A serine that serves as the catalytic nucleophile of the ATP-dependent Clp protease proteolytic subunit marks the binding site on this target, which also takes in an N-terminal helix and a loop and long helix near the C terminus.

Target sequence: MKTLKFNGTIIPDALGPVYDFIKRSNVTPKTMTDFLENAKGEDVLLSMSSGGGEITAASDMYTALKKYPGKVNVEITGNSASAATIVMLGADHVAISPSASVMIHNVQSGAQGDYRDLGNEAGASKNLSEGFAEMYAQKMNKSIDEVKELMDATTWYNAKQAKEAGLVDEIMFESAPMMVASDDLLLSDEAVSKINALMQNDKEPTMNIEFNPEQMKQLTNMIDEKIAAVKAEFEVNNSADKPLKNQKFKPMFGGIK

Starting minibinder, 80 residues: SNAKPQVIRYIDEDGDQITIVIFKYDEDGEPSKNPQGPLQPGEILMVLIIVRNPDQEDITIMRLVVQDDGSFKEVPFGWA

This is the structural model for those sequences.
Amino acid sequence: MKTLKFNGTIIPDALGPVYDFIKRSNVTPKTMTDFLENAKGEDVLLSMSSGGGEITAASDMYTALKKYPGKVNVEITGNSASAATIVMLGADHVAISPSASVMIHNVQSGAQGDYRDLGNEAGASKNLSEGFAEMYAQKMNKSIDEVKELMDATTWYNAKQAKEAGLVDEIMFESAPMMVASDDLLLSDEAVSKINALMQNDKEPTMNIEFNPEQMKQLTNMIDEKIAAVKAEFEVNNSADKPLKNQKFKPMFGGIK
Amino acid sequence: SNAKPQVIRYIDEDGDQITIVIFKYDEDGEPSKNPQGPLQPGEILMVLIIVRNPDQEDITIMRLVVQDDGSFKEVPFGWA
């Protein structure tokens, strides 16, 4: 059975270079489609540990899984949260490690502009969340209203709760504990290939983008707003033991310049 | 083959280390093959911002589209 290591953040293909630069684990629609093409209709396994990511990429992956002619299996090893659960819903069978978790919540998005831009983005986010609620309701055998309440609450499930809720089909290792070394998840062949490609691109020219004065002013202001928002999150994280609500990276990367 | 991103680093007024990494994409969302010169309408920037102090480090990303007048419009990601 061919296995995809579905680890880290779900991102669109265009963010691949950014995540490679910061050396963060990721999965893209291209990674998914290449994997499924190479599996040639045979049964497949996704070994999943993901906190979610970008909604459009997750929807593309869900669609690819639902169109796949072979059986799709998922094993949740760490977590399946947010957009990762949408990909999980593309599976025919979902197993969860006793130590793993599942989380469901509403789509999160932002907008800038006048009231029409903000209204359009809020409407799009609501419509997507309602679509997800319908998908969860079918999987869980619950009413859409019950699922909407669970999504509004940002509900976390441990392995037993996820199975009782109908989000997963099986808890792994239930018959007897067997200690299995999971060294297959240290580095994916794709991650190693990306690292090697970056190191071999020493001769690629560096971007030298010319900003006019108005562009520089606007960009500086936008950057300063983002910095202020990050610093505000530092204060929240230091002052409370709250669940993470944002899809921001954690400071786990050494050597990022 | 992609050009290496543009990197800007400085210490801000609070003493925090700021690193800005700018990736350029063409209007079709493919990595730009034109490493130099002024931005063209429809081009896309992925701006990675790293904020570091002695206790914490965090990262944020914004996606900007160059408008016809040369200004930027942020196109947010839908995260979940």

In the starting design, the binder's tail reached toward that serine, target Ser82, while its strands met the helices carrying target Phe21 and Ile227. All structures and effects described here were computed by modelling each complex and comparing the interfaces, and none was measured.

## Design 1: V51W

V51W, in the binder's third strand, left computed binding about the same. Valine had rested against target Ile227, Val230, Lys231 and Phe234 on the long helix. Tryptophan kept all but Ile227, so its extra bulk brought no new partner.

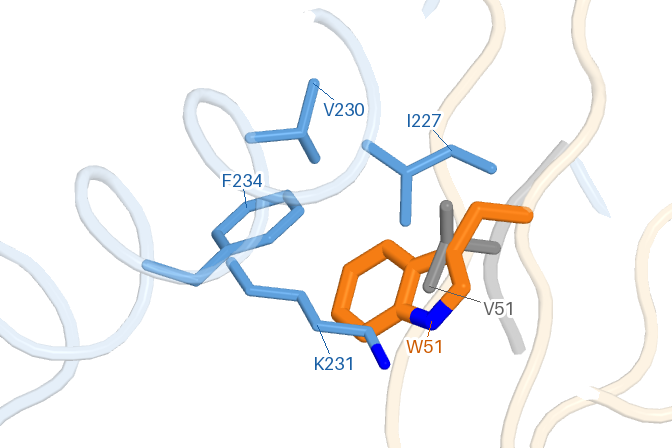
V51W, with the old side chain in gray, the new one in orange, and target Ile227, Val230, Lys231 and Phe234 in blue. Dashes in these pictures mark polar contacts in a single prediction; the text follows the consensus of the predictions, so the two can differ.

## Design 2: A3Y

A3Y, in the binder's N-terminal loop, was predicted to be tolerated without benefit. Tyrosine lay against target Pro205 and Met207 just as alanine had, suggesting that a methyl group was enough for this contact.

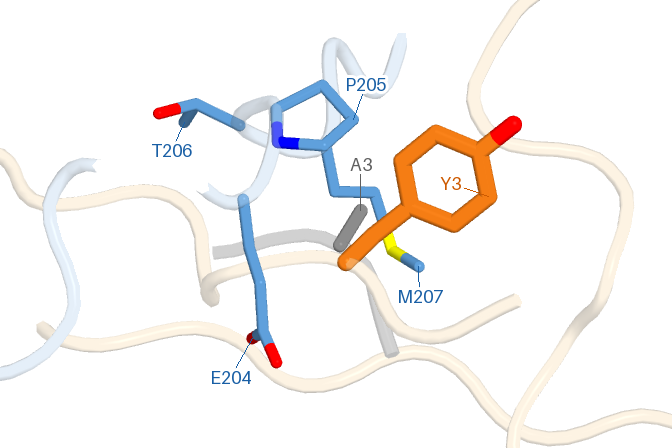
A3Y beside target Glu204, Pro205, Thr206 and Met207.

## Design 3: A80Y

A80Y, at the binder's C terminus, scored level with the start. Alanine had touched target Ala83 and made backbone hydrogen bonds with Gly53 and Ala83. Tyrosine kept these, packed against further target residues including Ile55, Ser82, His105 and Phe132, and hydrogen-bonded to Tyr136 and the His105 backbone. Some packing was lost elsewhere, but the contacts do not clearly explain the lack of gain.

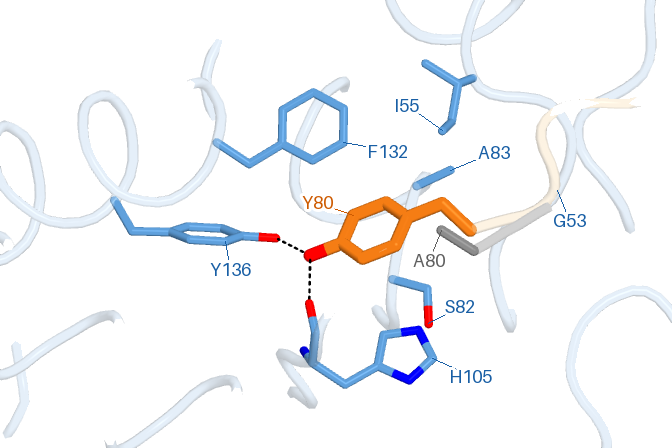
A80Y among target Ile55, Ser82, Ala83, His105, Phe132 and Tyr136.

## Design 4: D58L

With D58L, in the fourth strand, computed binding held steady. Aspartate had met target Phe234, and leucine also reached Val230 and Lys231. However, binder Val51 lost its hold on target Val230 and Lys231, so the packing may simply have changed hands.

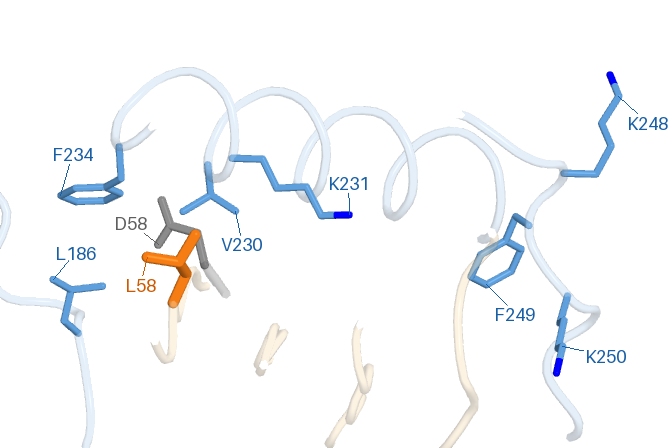
D58L with nearby target residues, including Val230, Lys231 and Phe234.

## Design 5: I49W

I49W, in the third strand, was predicted to diminish binding. Isoleucine had fitted against target Ile223, Lys226 and Ile227, on neighboring turns of the long helix. The tryptophan variant could not be placed reliably, so its contacts are unknown. The indole ring was plausibly too large for this closely packed spot.

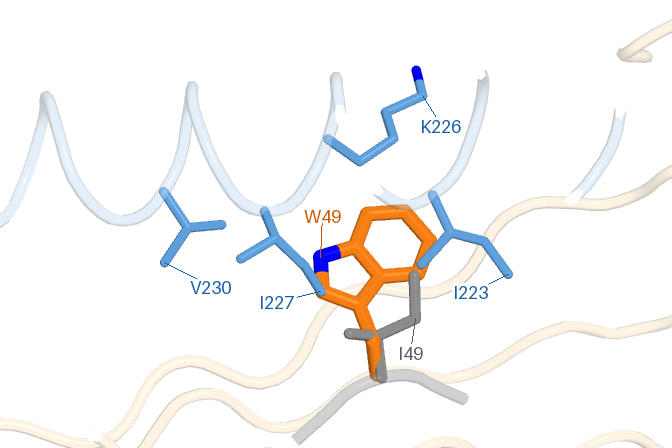
I49W with target Ile223, Lys226, Ile227 and Val230.

## Design 6: V51L

V51L made neither a better nor a poorer predicted binder. Leucine retained target Lys231 but gave up valine's contacts with Ile227, Val230 and Phe234. Together with V51W, this suggests that the exact packing at position 51 mattered little.

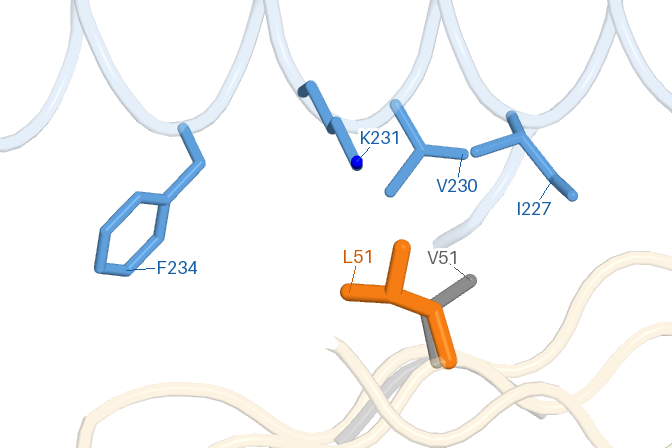
V51L beside target Ile227, Val230, Lys231 and Phe234.

## Design 7: I22M

I22M, in the binder's second strand, was predicted to be neutral. Isoleucine had contacted target Ile209 and Phe211, whereas methionine met only Phe211. A flexible hydrophobic chain against that ring was apparently an adequate substitute.

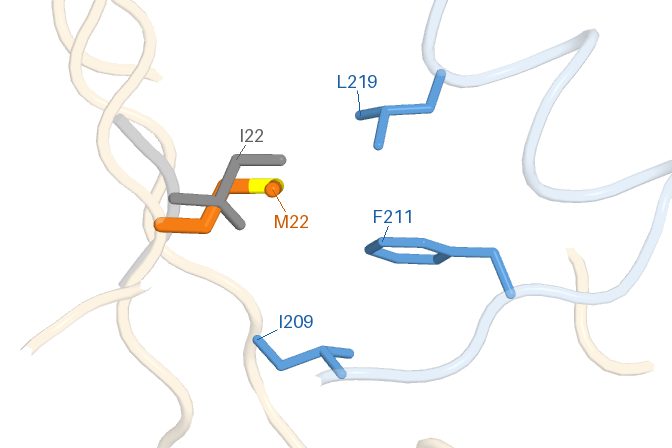
I22M with target Ile209, Phe211 and Leu219.

## Design 8: Q6Y

Q6Y, in the first strand, did not shift computed binding appreciably. Glutamine had lain against target Met207 and hydrogen-bonded to the Ile209 backbone. Tyrosine preserved the packing but not the bond, which therefore seemed dispensable.

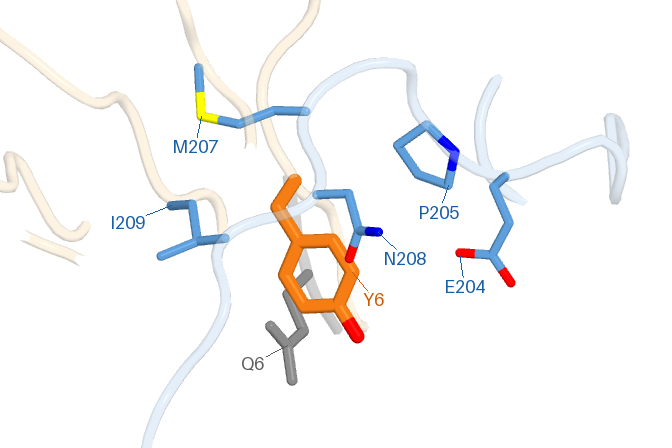
Q6Y near target Met207, Asn208 and Ile209.

## Design 9: Q6M

Q6M scored about even with the start. Methionine also lacked glutamine's hydrogen bond, but spread from target Met207 to Asn208, Ile209 and Phe211. Amide, aromatic and thioether side chains thus served about equally, perhaps because each covered target Met207.

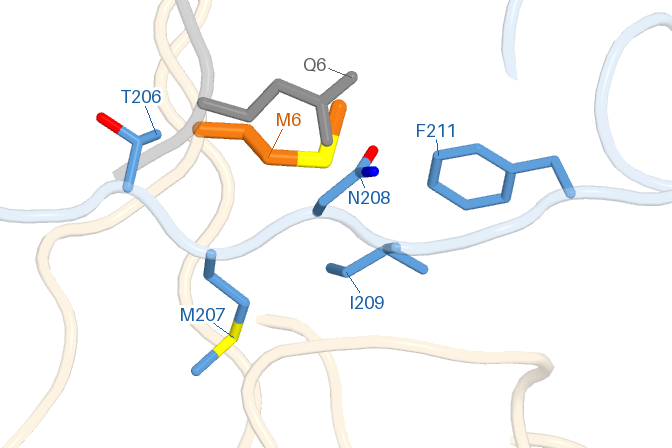
Q6M alongside target Met207, Asn208, Ile209 and Phe211.

## Design 10: E57H

E57H, in the fourth strand, had no clear effect on predicted binding. Glutamate had only grazed target Phe234, and histidine merely brushed that residue and Leu186, Leu187 and Ser188. The position was probably too peripheral for its charge to matter.

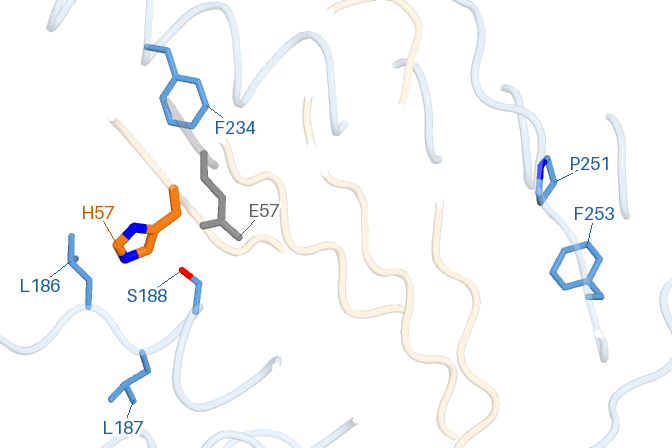
E57H with target Leu186, Leu187, Ser188 and Phe234.

## Design 11: I18M

I18M, in the second strand, was predicted to be tolerated but no more. Both isoleucine and methionine leaned on target Ile227, consistent with an even exchange between hydrophobic side chains of similar size.

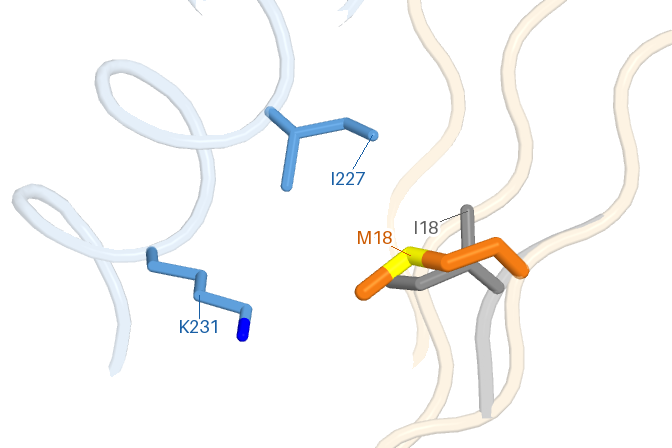
I18M beside target Ile227 and Lys231.

## Design 12: S71Q

After S71Q, in the fifth strand, computed binding stayed much as it was. Serine had made only glancing contact with target Gln218, and the longer glutamine engaged it no further.

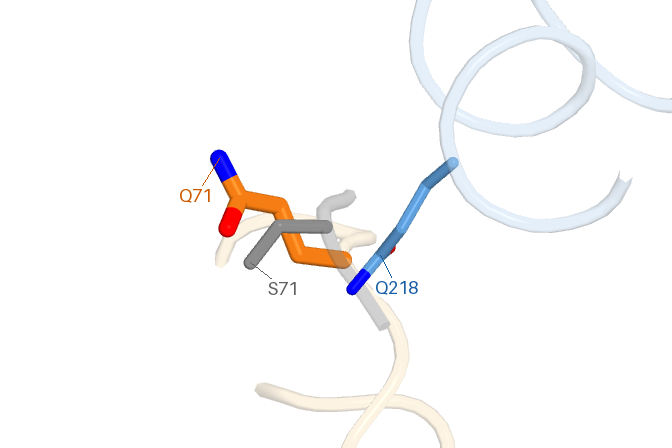
S71Q and target Gln218.

## Design 13: Q36S

Q36S, in a binder loop, scored on a par with the start. Serine settled against target Asn208, which glutamine had only skimmed. The flanking binder residues, Pro35 and Gly37, already held that residue through backbone hydrogen bonds, perhaps leaving little for a side chain to add.

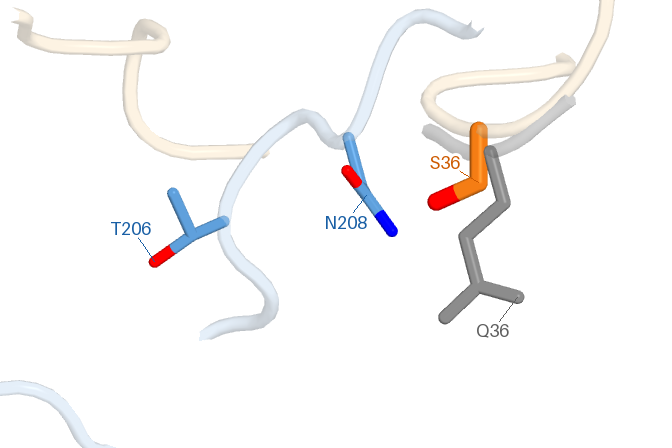
Q36S near target Thr206 and Asn208.

## Design 14: Q36E

Q36E was likewise predicted to be neutral. Glutamate, like glutamine, scarcely reached target Asn208, and its charge formed no salt bridge. Both mutations at position 36 fit the idea that this loop worked mainly through its backbone.

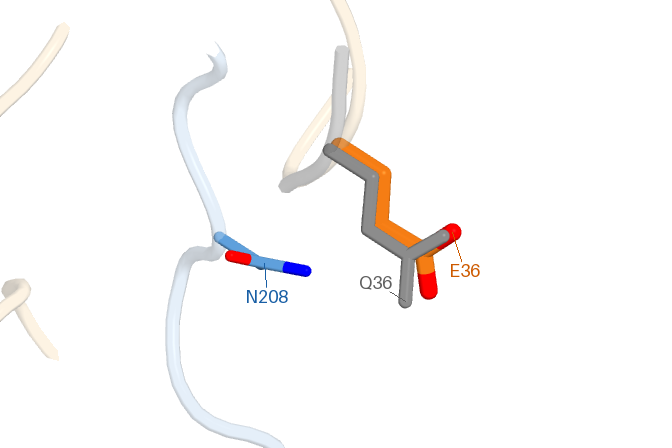
Q36E and target Asn208.

## Design 15: N2D

N2D, near the binder's N terminus, left computed binding essentially unchanged. Asparagine and aspartate each made marginal contact with target Glu204. New contacts elsewhere, including a salt bridge from binder Arg52 to target Asp189, came with some lost packing. The starting sequence remained the best design so far.

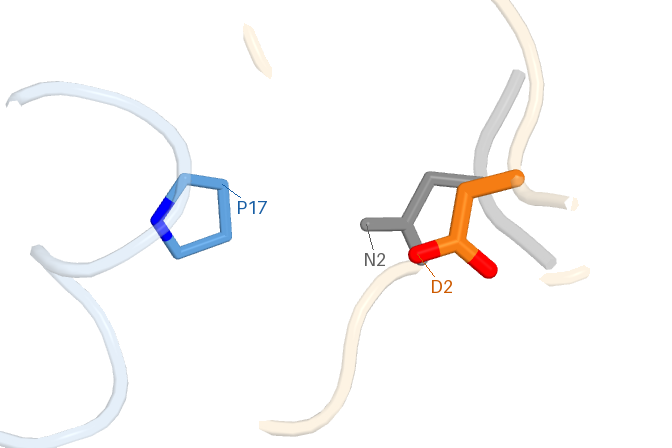
N2D shown with target Pro17.

## Design 16: I59F

I59F, in the fourth strand, was predicted to boost binding. Isoleucine had packed against target Ile22 and Phe253. Phenylalanine kept target Ile22 and exchanged Phe253 for Arg24, just beyond the N-terminal helix. An aromatic ring can lie along an arginine side chain and attract its positive charge, which may explain the gain. The mutation was carried forward.

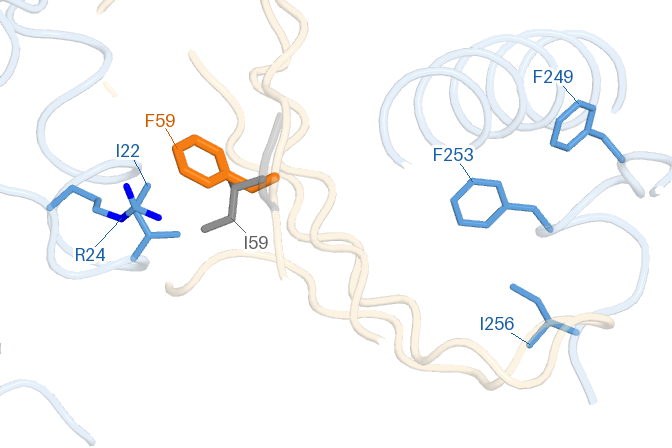
I59F among target Ile22, Arg24, Phe249 and Phe253.

## Design 17: K73L

K73L, added to I59F, scored about the same as the best design so far and was not kept. Neither lysine nor leucine at this fifth-strand position made a lasting contact with the target, so the added hydrophobic surface probably went unused.

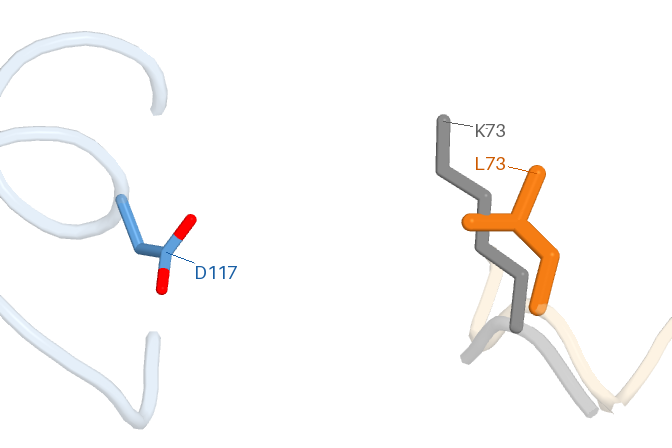
K73L shown with target Asp117.

## Design 18: V21A

When V21A, in the second strand, was added to I59F, computed binding went up, and the mutation was kept. Alanine touched target Phe21, as valine had, while binder Gln6 gained packing against target Asn208 and Ile209. The smaller side chain may have let the sheet sit more comfortably against the ring, although the contacts do not establish this.

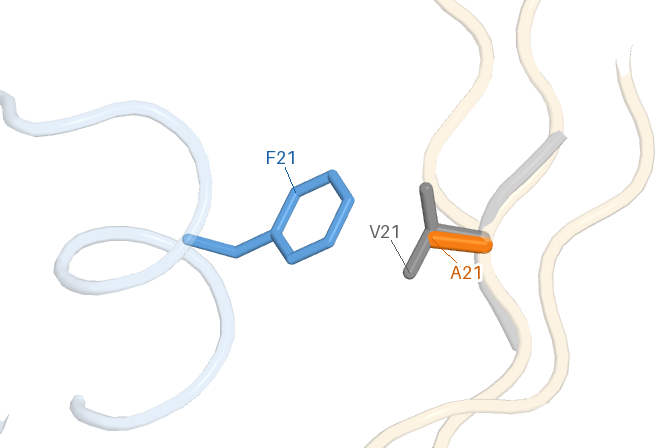
V21A beside target Phe21.

## What the target wants

The best design overall was V21A/I59F, a far better predicted binder than the start.

Final sequence: SNAKPQVIRYIDEDGDQITIAIFKYDEDGEPSKNPQGPLQPGEILMVLIIVRNPDQEDFTIMRLVVQDDGSFKEVPFGWA

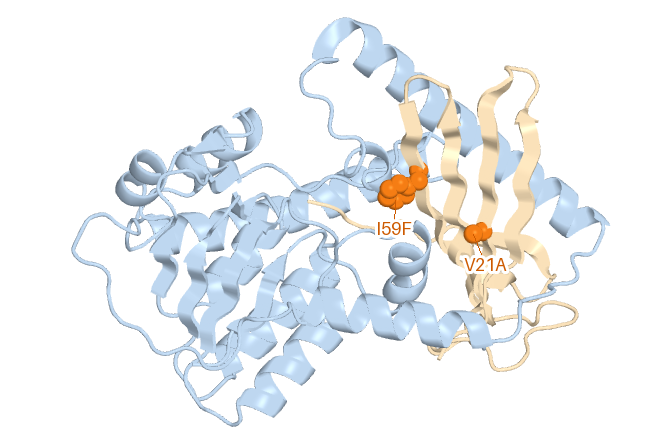
The final complex, with the target in pale blue, the binder in pale orange and the V21A/I59F side chains as orange spheres.

The predictions favor hydrophobic surfaces matched in size to both target helices. At the N-terminal helix, they favor a small side chain at binder position 21, facing target Phe21, and an aromatic one at position 59, against target Ile22 and Arg24. Binder Phe23, Leu48 and Ile61 extended this patch. Along the long helix, binder Ile18, Ile20, Val47, Ile49 and Met62 covered the region around target Ile223 and Ile227, and binder Phe72 met target Phe211 and Leu219. Acidic residues lined the edge, with binder Asp12, Asp14 and Asp16 pairing with target Lys231, and binder Glu74 with target Lys226. Most of these positions were never varied, so their roles rest on the modelled structure.

The binder's loops supplied backbone hydrogen bonds. Binder Lys4, Pro35 and Gly37 paired with the target stretch from Pro205 to Glu210, and binder Gly78, Trp79 and Ala80 bonded near target Ser82.

The predictions argue against tryptophan at binder position 49, where isoleucine is preferred. They also give no reason to add bulk at positions 3, 51 or 80, or to alter peripheral side chains, since extra contacts alone did not reliably raise computed binding.